# Designing a minibinder for a Sneathiella GrlR family protein

The starting design was an 80-residue minibinder that rested its first and third helices against a largely loop-built surface of the target, a GrlR family regulatory protein from Sneathiella.

Target sequence: MNGLYKAQFQTPFGSGSAVFVLRDGHLRGGNGALYYVGNYRLDGETFSATLKTDRHTHDLTTASVFGMDKLNVTLEGVVNGNTITFDGVANEVPDMQVQGMLERLCD

Starting design: NEEDDESKKEKKKKLFKIAKKIIDLQDLSEEDKESLIKILAALLNGNGDAEDIKFDLPDDDPKVVRFLLFLKQAFASLNQ

Folding the sequences together gives this model.
């Protein structure tokens, strides 16, 4: 499962995308304004992860789909070939769910 | 066609509850948080767009500018 992935995800407030590197249980990614750091675990086809979000670019034209730049997210999902479909929650606001997918781009 | 008015109102109530929690977590003054809650409520009622409801908020605070953008985008999507 090591590789470079495209992520597409949404909350009740909007949608977003990012690029992630998954390697040896480490999750690193970002987009034009935000970056994501965390860990993942694969147990068979079951995917689970925790990650932190933060802003790397202090522009005034990009808003997080969570409405906050800095927060913690918990994800669970399923691997099917080159795709991981996931859902999760913002830990600080558990009523806010996120869902999306990771698509493998390359090693 | 549009969803019925009851379903839209229920979705907006859920969004208000969640967005209010997000506001409460912001590193902003209590006065600024109250202003954002009023803007949120106005957006949910469909009266006075975010452009018309710039209360006494620091217009140059990046946290405020981005949060207003977040709300505007979220409710533009909801009203589509």
């Amino acid at each position: 499962m090591n590789g470079l992935y495209k992520a597409q995800f949404q909350t009740p407030f909007g949608s977003g995308s990012a690029v992630f590197v998954l390697r040896d249980g480490h999750l690193r990614g970002g987009n034009g304004a935000l970056y994501y750091v965390g860990n993942y675990r694969l147990d068979g086809e079951t995917f689970s992860a925790t990650l932190k979000t933060d802003r790397h670019t202090h522009d005034l034209t990009t808003a997080s789909v969570f409405g906050m730049d800095k927060l913690n997210v918990t994800l669970e999902g399923v691997v099917n070939g080159n795709t991981i479909t996931f859902d999760g929650v913002a830990n600080e606001v558990p009523d806010m769910q996120v869902q999306g997918m990771l698509e493998r781009l390359c090693d | 066609n549009e969803e019925d008015d009851e379903s839209k109102k229920e979705k907006k109530k859920k969004l208000f509850k969640i967005a209010k929690k997000i506001i409460d977590l912001q590193d902003l003054s209590e006065e600024d948080k109250e202003s954002l809650i009023k803007i949120l409520a106005a957006l949910l009622n469909g009266n006075g767009d975010a452009e018309d409801i710039k209360f006494d908020l620091p217009d140059d605070d990046p946290k405020v500018v981005r949060f207003l953008l977040f709300l505007k985008q979220a409710f533009a999507s909801l009203n589509q």

Helix 1 covered the target's Phe13 and the patch around Met68, Val93, Asp95 and Met96. Helix 3 followed the target loop from His58 to Gly67 and also reached Phe13. All structures and outcomes here were computed, and no affinity was measured. Each round mutated the best design so far, called the parent sequence.

## The central patch and the helix 3 face

Round 1 put lysine in place of Ile22, alanine in place of Val65, methionine in place of Leu69 and leucine in place of Ala74. Ile22 had touched target Phe13, Gly67, Met68 and Met96, while the other three met target Leu60, Thr61 to Ala63, and Phe13, respectively. Following these mutations, predicted binding was sharply reduced, and no reliable complex emerged. A charge in the greasy patch or crowding at position 74 could have been responsible.

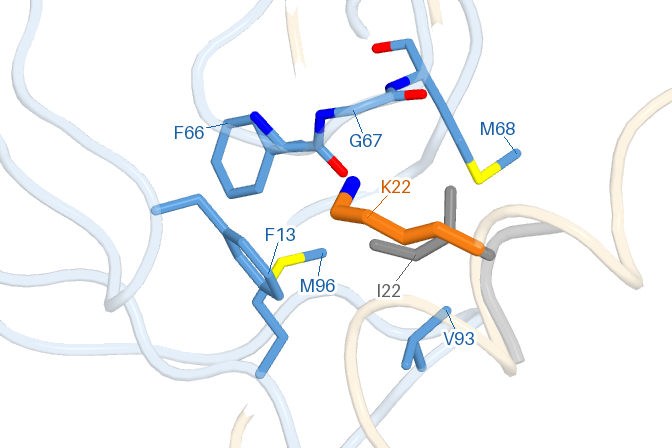
Lysine in place of Ile22, overlaid on the parent's pose near target Phe13, Met68 and Met96, with the old side chain gray, the new one orange and target residues blue. Dashes in these pictures mark polar contacts in a single prediction; a bond that most other predictions lack is treated as absent in the text.

Round 2 tried serine in place of the binder's Asp59, leucine in place of both Arg66 and Phe67, and glycine in place of Ala74. Arg66 had lain against target Arg55 and His58 and hydrogen-bonded to the loop backbone. Phe67 grazed target Gly67, Ala74 touched target Phe13, and position 59 had no lasting contact. With this set, predicted affinity stayed about where it was. Leu66 packed against target Arg55 and Leu60, and Gly74 made a backbone hydrogen bond with target Phe13. These gains, and relief from neighbouring positive charges, may have offset the arginine's lost bonds.

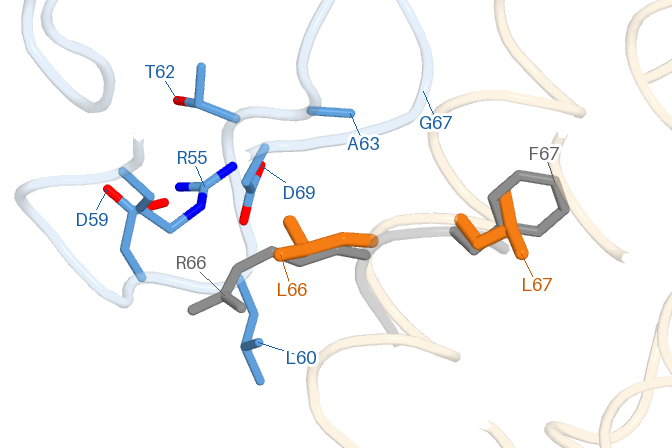
Leucine in place of Arg66 and Phe67, with target Arg55, Leu60 and Gly67.

Round 3 put asparagine in place of Gln73, which only brushed target Ala63. There was reason to expect binding neither stronger nor weaker. Asn73 brushed target Phe13 instead, suggesting that neither amide contributed much.

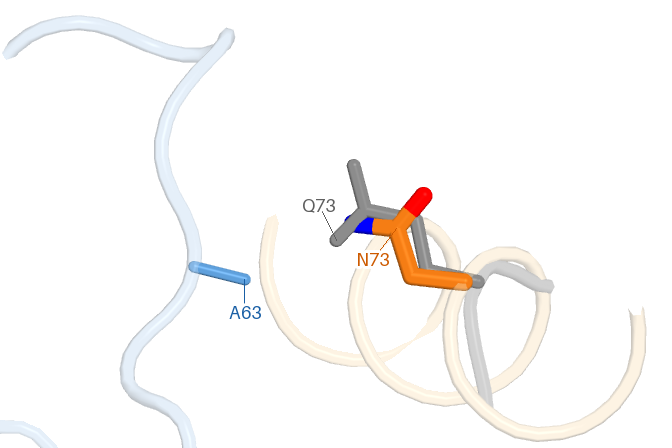
Asparagine in place of Gln73, near target Ala63.

Round 4 placed aspartate in place of Pro62, which rested on target Leu60. Following the mutation, modelled binding was reduced. Asp62 still met that leucine, but Arg66 lost target His58 and Leu69 lost target Thr62, despite gains elsewhere. A carboxylate was probably a poorer partner for leucine than the nonpolar proline ring.

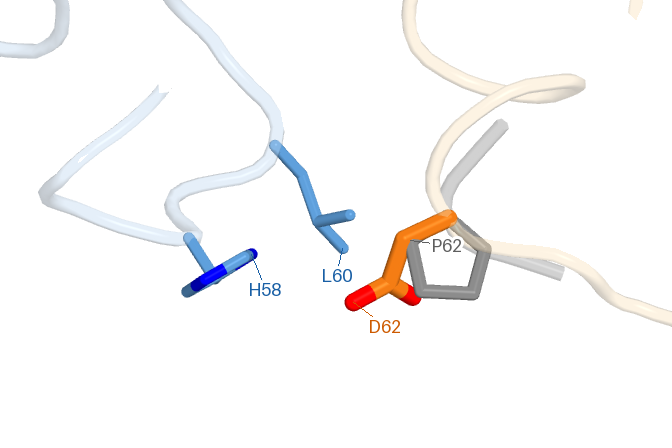
Aspartate in place of Pro62, beside target His58 and Leu60.

Round 5 combined methionine in place of Glu3 and lysine in place of Asp56, both off the interface, with leucine in place of Arg66 and lysine in place of Leu69, both along the target's central loop. With these, computed affinity held roughly steady. Leu66 met target Arg55, Leu60 and Ala63, while Lys69 kept only target Thr61. This stretch seemed fairly permissive.

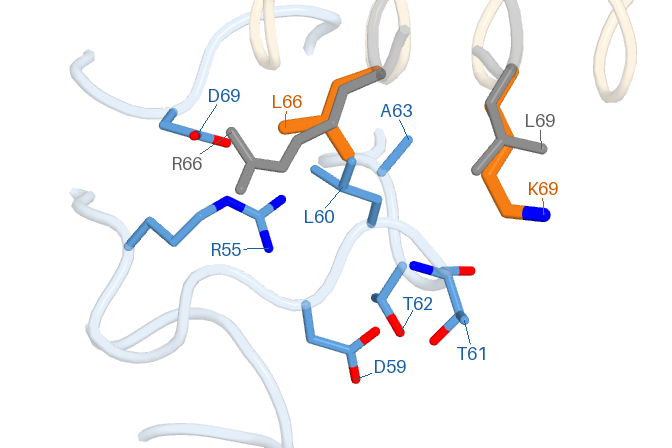
Leucine in place of Arg66 and lysine in place of Leu69, along target Leu60 to Ala63.

## Helix 1 and the surroundings of target Phe13

Round 6 put glutamine in place of Lys21, which touched target Val93 and formed a salt bridge with target Asp95. Binding could be expected to remain much the same. Gln21 kept the valine contact and hydrogen-bonded to the aspartate, so a neutral donor apparently sufficed.

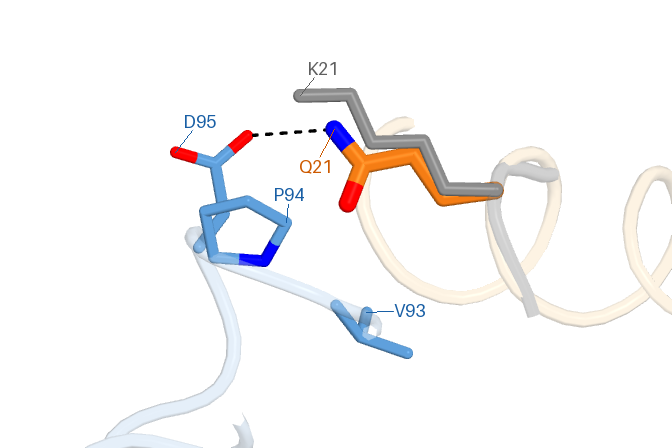
Glutamine in place of Lys21, with target Val93 and Asp95.

Round 7 tried serine in place of Ala19, which sat against target Phe13. Following this mutation, predicted binding was weakened. Ser19 hardly reached the ring, and Ile22 lost target Met96 while gaining Val93. A hydroxyl likely suited the aromatic surface less well than a plain methyl group.

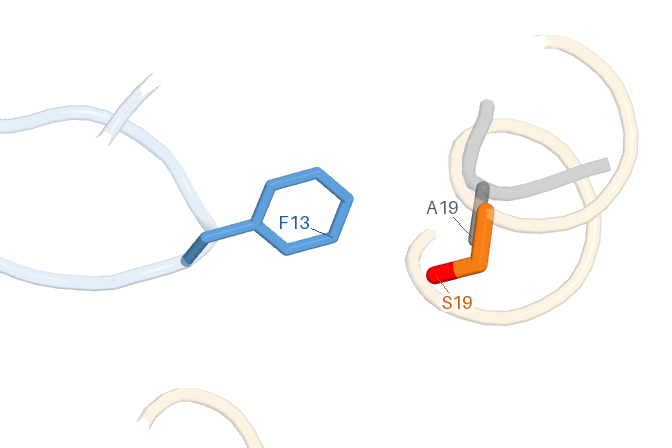
Serine in place of Ala19, beside target Phe13.

Round 8 introduced lysine in place of Leu15, glutamine in place of Ile18, and asparagine in place of both Phe70 and Gln73. The first three had all pressed on target Phe13, while Gln73 was marginal. With these mutations, predicted affinity fell steeply, leaving no dependable pose. Because Asn73 alone had been neutral, the lost hydrophobic cover around that ring was the likely cause.

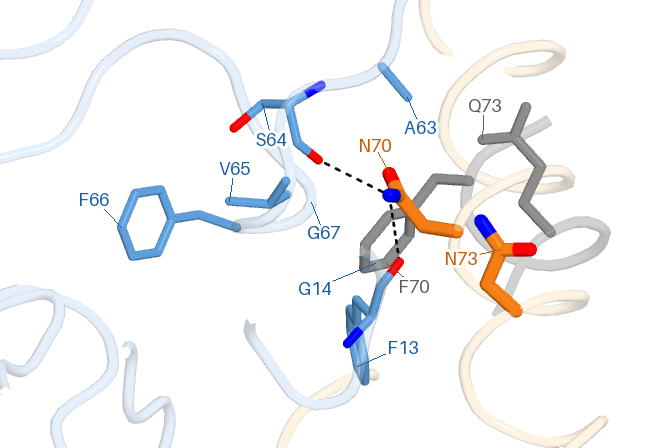
Asparagine in place of Phe70 and Gln73, near target Phe13, Phe66 and Gly67.

Round 9 used valine in place of Ile18, lysine in place of Leu25, valine in place of Arg66 and histidine in place of Phe67. Ile18 had touched target Phe13, Asp95 and Met96, Leu25 target Met68 and Glu92, and the other two the central loop. There was reason to expect far weaker binding. No convincing complex was modelled, so the contacts could not identify a cause.

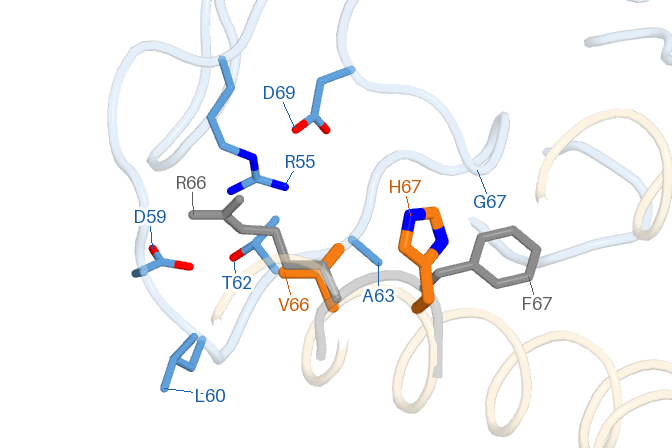
Valine in place of Arg66 and histidine in place of Phe67, near target Arg55, Leu60 and Gly67.

Round 10 put glutamate in place of Leu15, which lay on target Pro12 and Phe13. Following the mutation, computed binding was reduced. Glu15 kept both contacts, suggesting that the cost came from holding a charge against nonpolar rings.

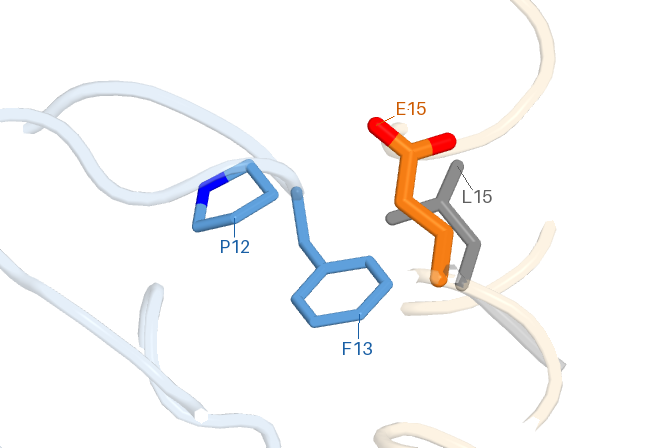
Glutamate in place of Leu15, against target Pro12 and Phe13.

Round 11 put glycine alone in place of Ala74, whose methyl group touched target Phe13. With it, predicted affinity rose, and this variant became the parent sequence. Gly74 hydrogen-bonded to the backbone of target Phe13, and Phe70 gained target Val65 and Met96, although Ile22 lost Phe13 and Met96. Removing the methyl probably let the backbones approach. The other mutations in round 2 may have masked this benefit.

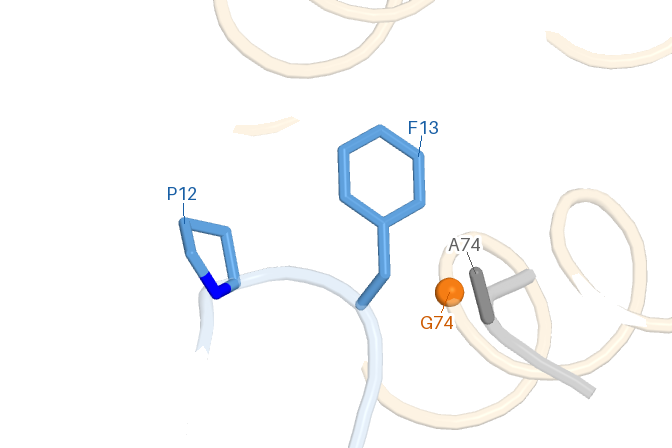
Glycine in place of Ala74, beside target Pro12 and Phe13.

Round 12 brought valine in place of Leu15, glutamine in place of Ala19, arginine in place of Lys21 and tyrosine in place of Arg66. The first two had touched target Phe13, Lys21 paired with target Asp95, and Arg66 now formed a salt bridge with target Asp69. There was reason to expect much weaker binding, and no trustworthy pose was found. A larger polar residue at position 19 was one suspect, given the serine result.

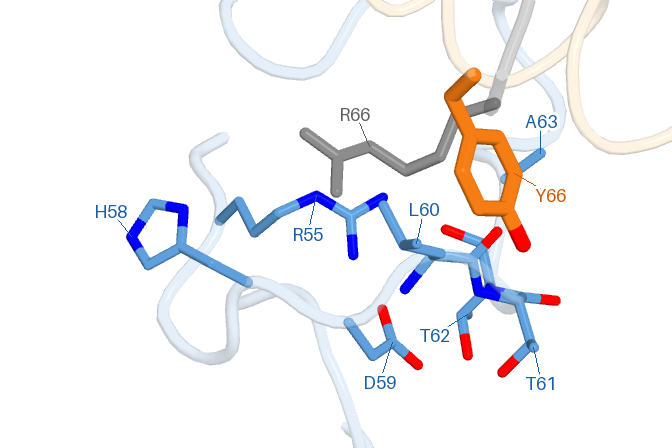
Tyrosine in place of Arg66, overlaid on the parent's pose near target Arg55 and Leu60.

Round 13 tried arginine in place of Leu15, aspartate in place of Gln26, and lysine in place of both Arg66 and Leu69. Leu15 had covered target Pro12 and Phe13, Gln26 skimmed target Gly67 and Met68, Arg66 paired with target Asp69, and Leu69 touched target Thr61. Following these mutations, predicted binding was greatly reduced, with no credible placement. Another charge at position 15 may have contributed.

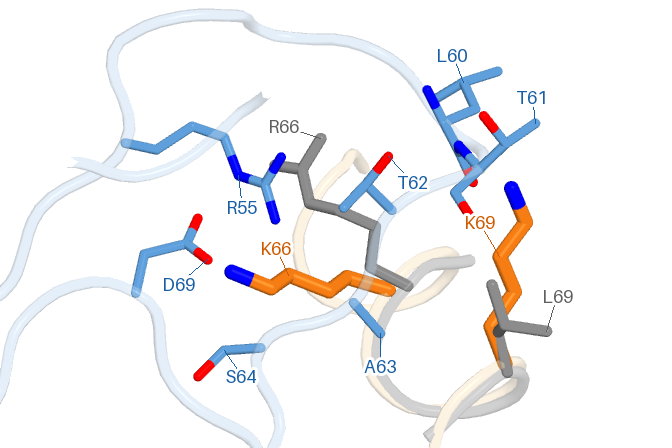
Lysine in place of Arg66 and Leu69, overlaid on the parent's pose near target Arg55, Thr61 and Asp69.

Round 14 put phenylalanine in place of Ile18, which touched target Phe13, Asp95 and Met96. With it, modelled affinity fell. Phe18 kept those partners and added target Pro12, but Phe70 lost target Met96. The larger ring may have crowded a site that isoleucine already filled.

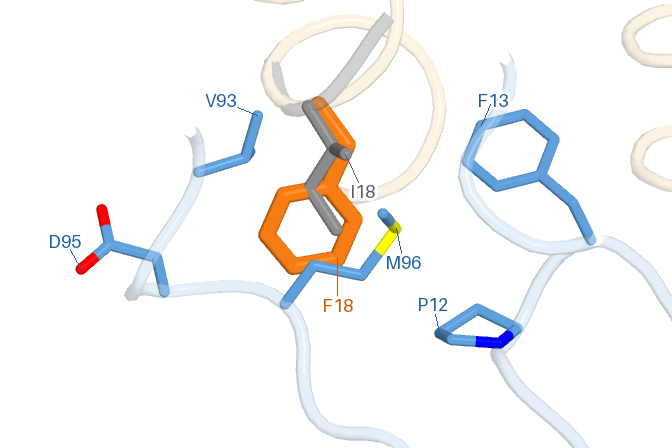
Phenylalanine in place of Ile18, among target Pro12, Phe13, Asp95 and Met96.

## The end of helix 3 and the target's central loop

Round 15 combined glutamate in place of Ser7, asparagine in place of Gln73, valine in place of Phe75 and lysine in place of Ser77. Ser7 and Phe75 had no persistent target contact, while Gln73 and Ser77 grazed target Phe13 and Pro12, respectively. There was reason to expect stronger binding, and all four were carried into the parent sequence. Lys77 packed against target Pro12, which Leu15 released, while the other three made little or no contact. The lysine's long aliphatic stem may have helped, but it was never tested alone.

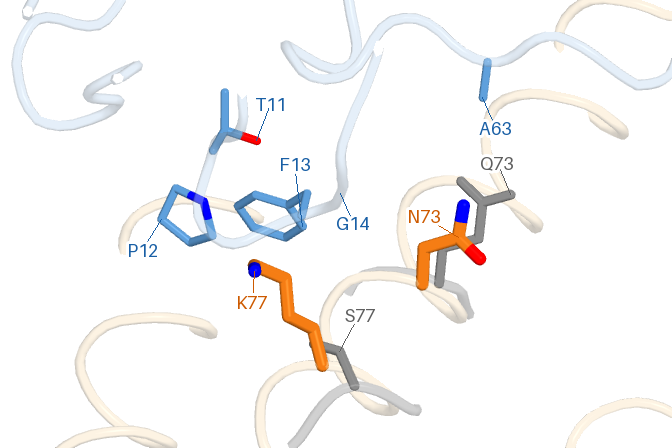
Lysine in place of Ser77 and asparagine in place of Gln73, near target Pro12, Phe13 and Ala63.

Round 16 introduced tyrosine in place of Leu15, lysine in place of Leu25, serine in place of Leu69 and isoleucine in place of Phe70. The leucines had touched target Phe13, Met68 and Thr61, respectively, and Phe70 spanned target Phe13, Val65 to Gly67, and Met96. Following these mutations, predicted binding was severely reduced. Tyr15 and Lys25 gained neighbours, but Ser69 lost contact and Ile70 retained only target Phe13. Losing the broad aromatic side chain was a plausible contributor.

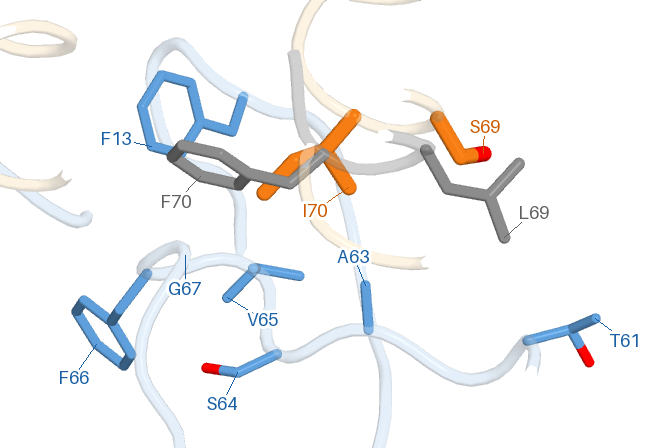
Isoleucine in place of Phe70 and serine in place of Leu69, with target Phe13, Thr61, Val65 and Phe66.

Round 17 put arginine in place of Lys21, glycine in place of Gln26, serine in place of Arg66 and isoleucine in place of Asn73. Lys21 and Arg66 had formed salt bridges with target Asp95 and Asp69, Gln26 bonded to the backbone of target Gly67, and Asn73 skimmed target Phe13. With these, computed affinity dropped sharply. Ile73 reached target Ala63, but both salt bridges and the Gln26 bond vanished, and Pro62 and Val65 left target Leu60. Several anchors had apparently loosened together.

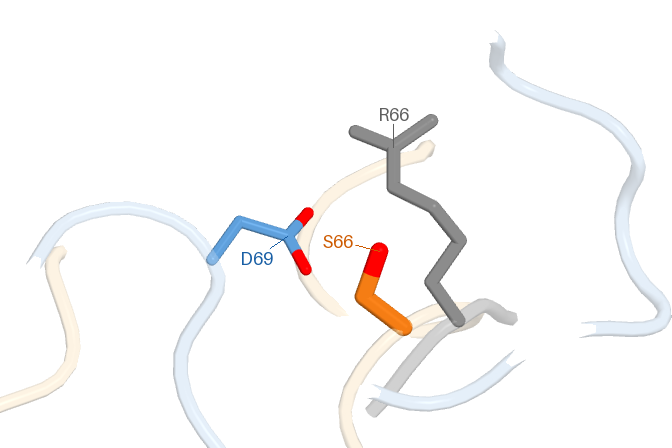
Serine in place of Arg66, near target Asp69, with the parent overlaid on the new pose.

## The whole interface

The best design came from round 15 and had a confidently predicted interface. It differed from the start by Glu7, Asn73, Gly74, Val75 and Lys77.

Final design: NEEDDEEKKEKKKKLFKIAKKIIDLQDLSEEDKESLIKILAALLNGNGDAEDIKFDLPDDDPKVVRFLLFLKNGVAKLNQ

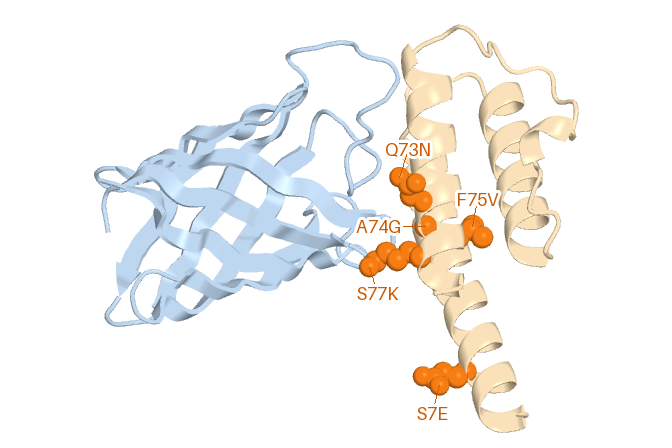
The final complex, with the target pale blue, the binder pale orange and side chains that differ from the start as orange spheres.

The predictions favored a close, nonpolar fit around target Phe13: leucine at binder position 15, isoleucine at 18, alanine at 19 and phenylalanine at 70. Glycine was preferred over alanine at 74, and lysine at 77 may have helped cover target Pro12. Ile22 and Leu25 covered the neighbouring valine and methionines, although they, like Phe70, were changed only in combinations.

Toward the edges, the predictions favored proline at 62 against target Leu60 and accepted lysine or glutamine at 21 beside target Asp95. Position 66 tolerated arginine or, in combinations, leucine. They argued against charge at 15 or 62, a hydroxyl at 19, extra bulk at 18, and removing several polar anchors at once.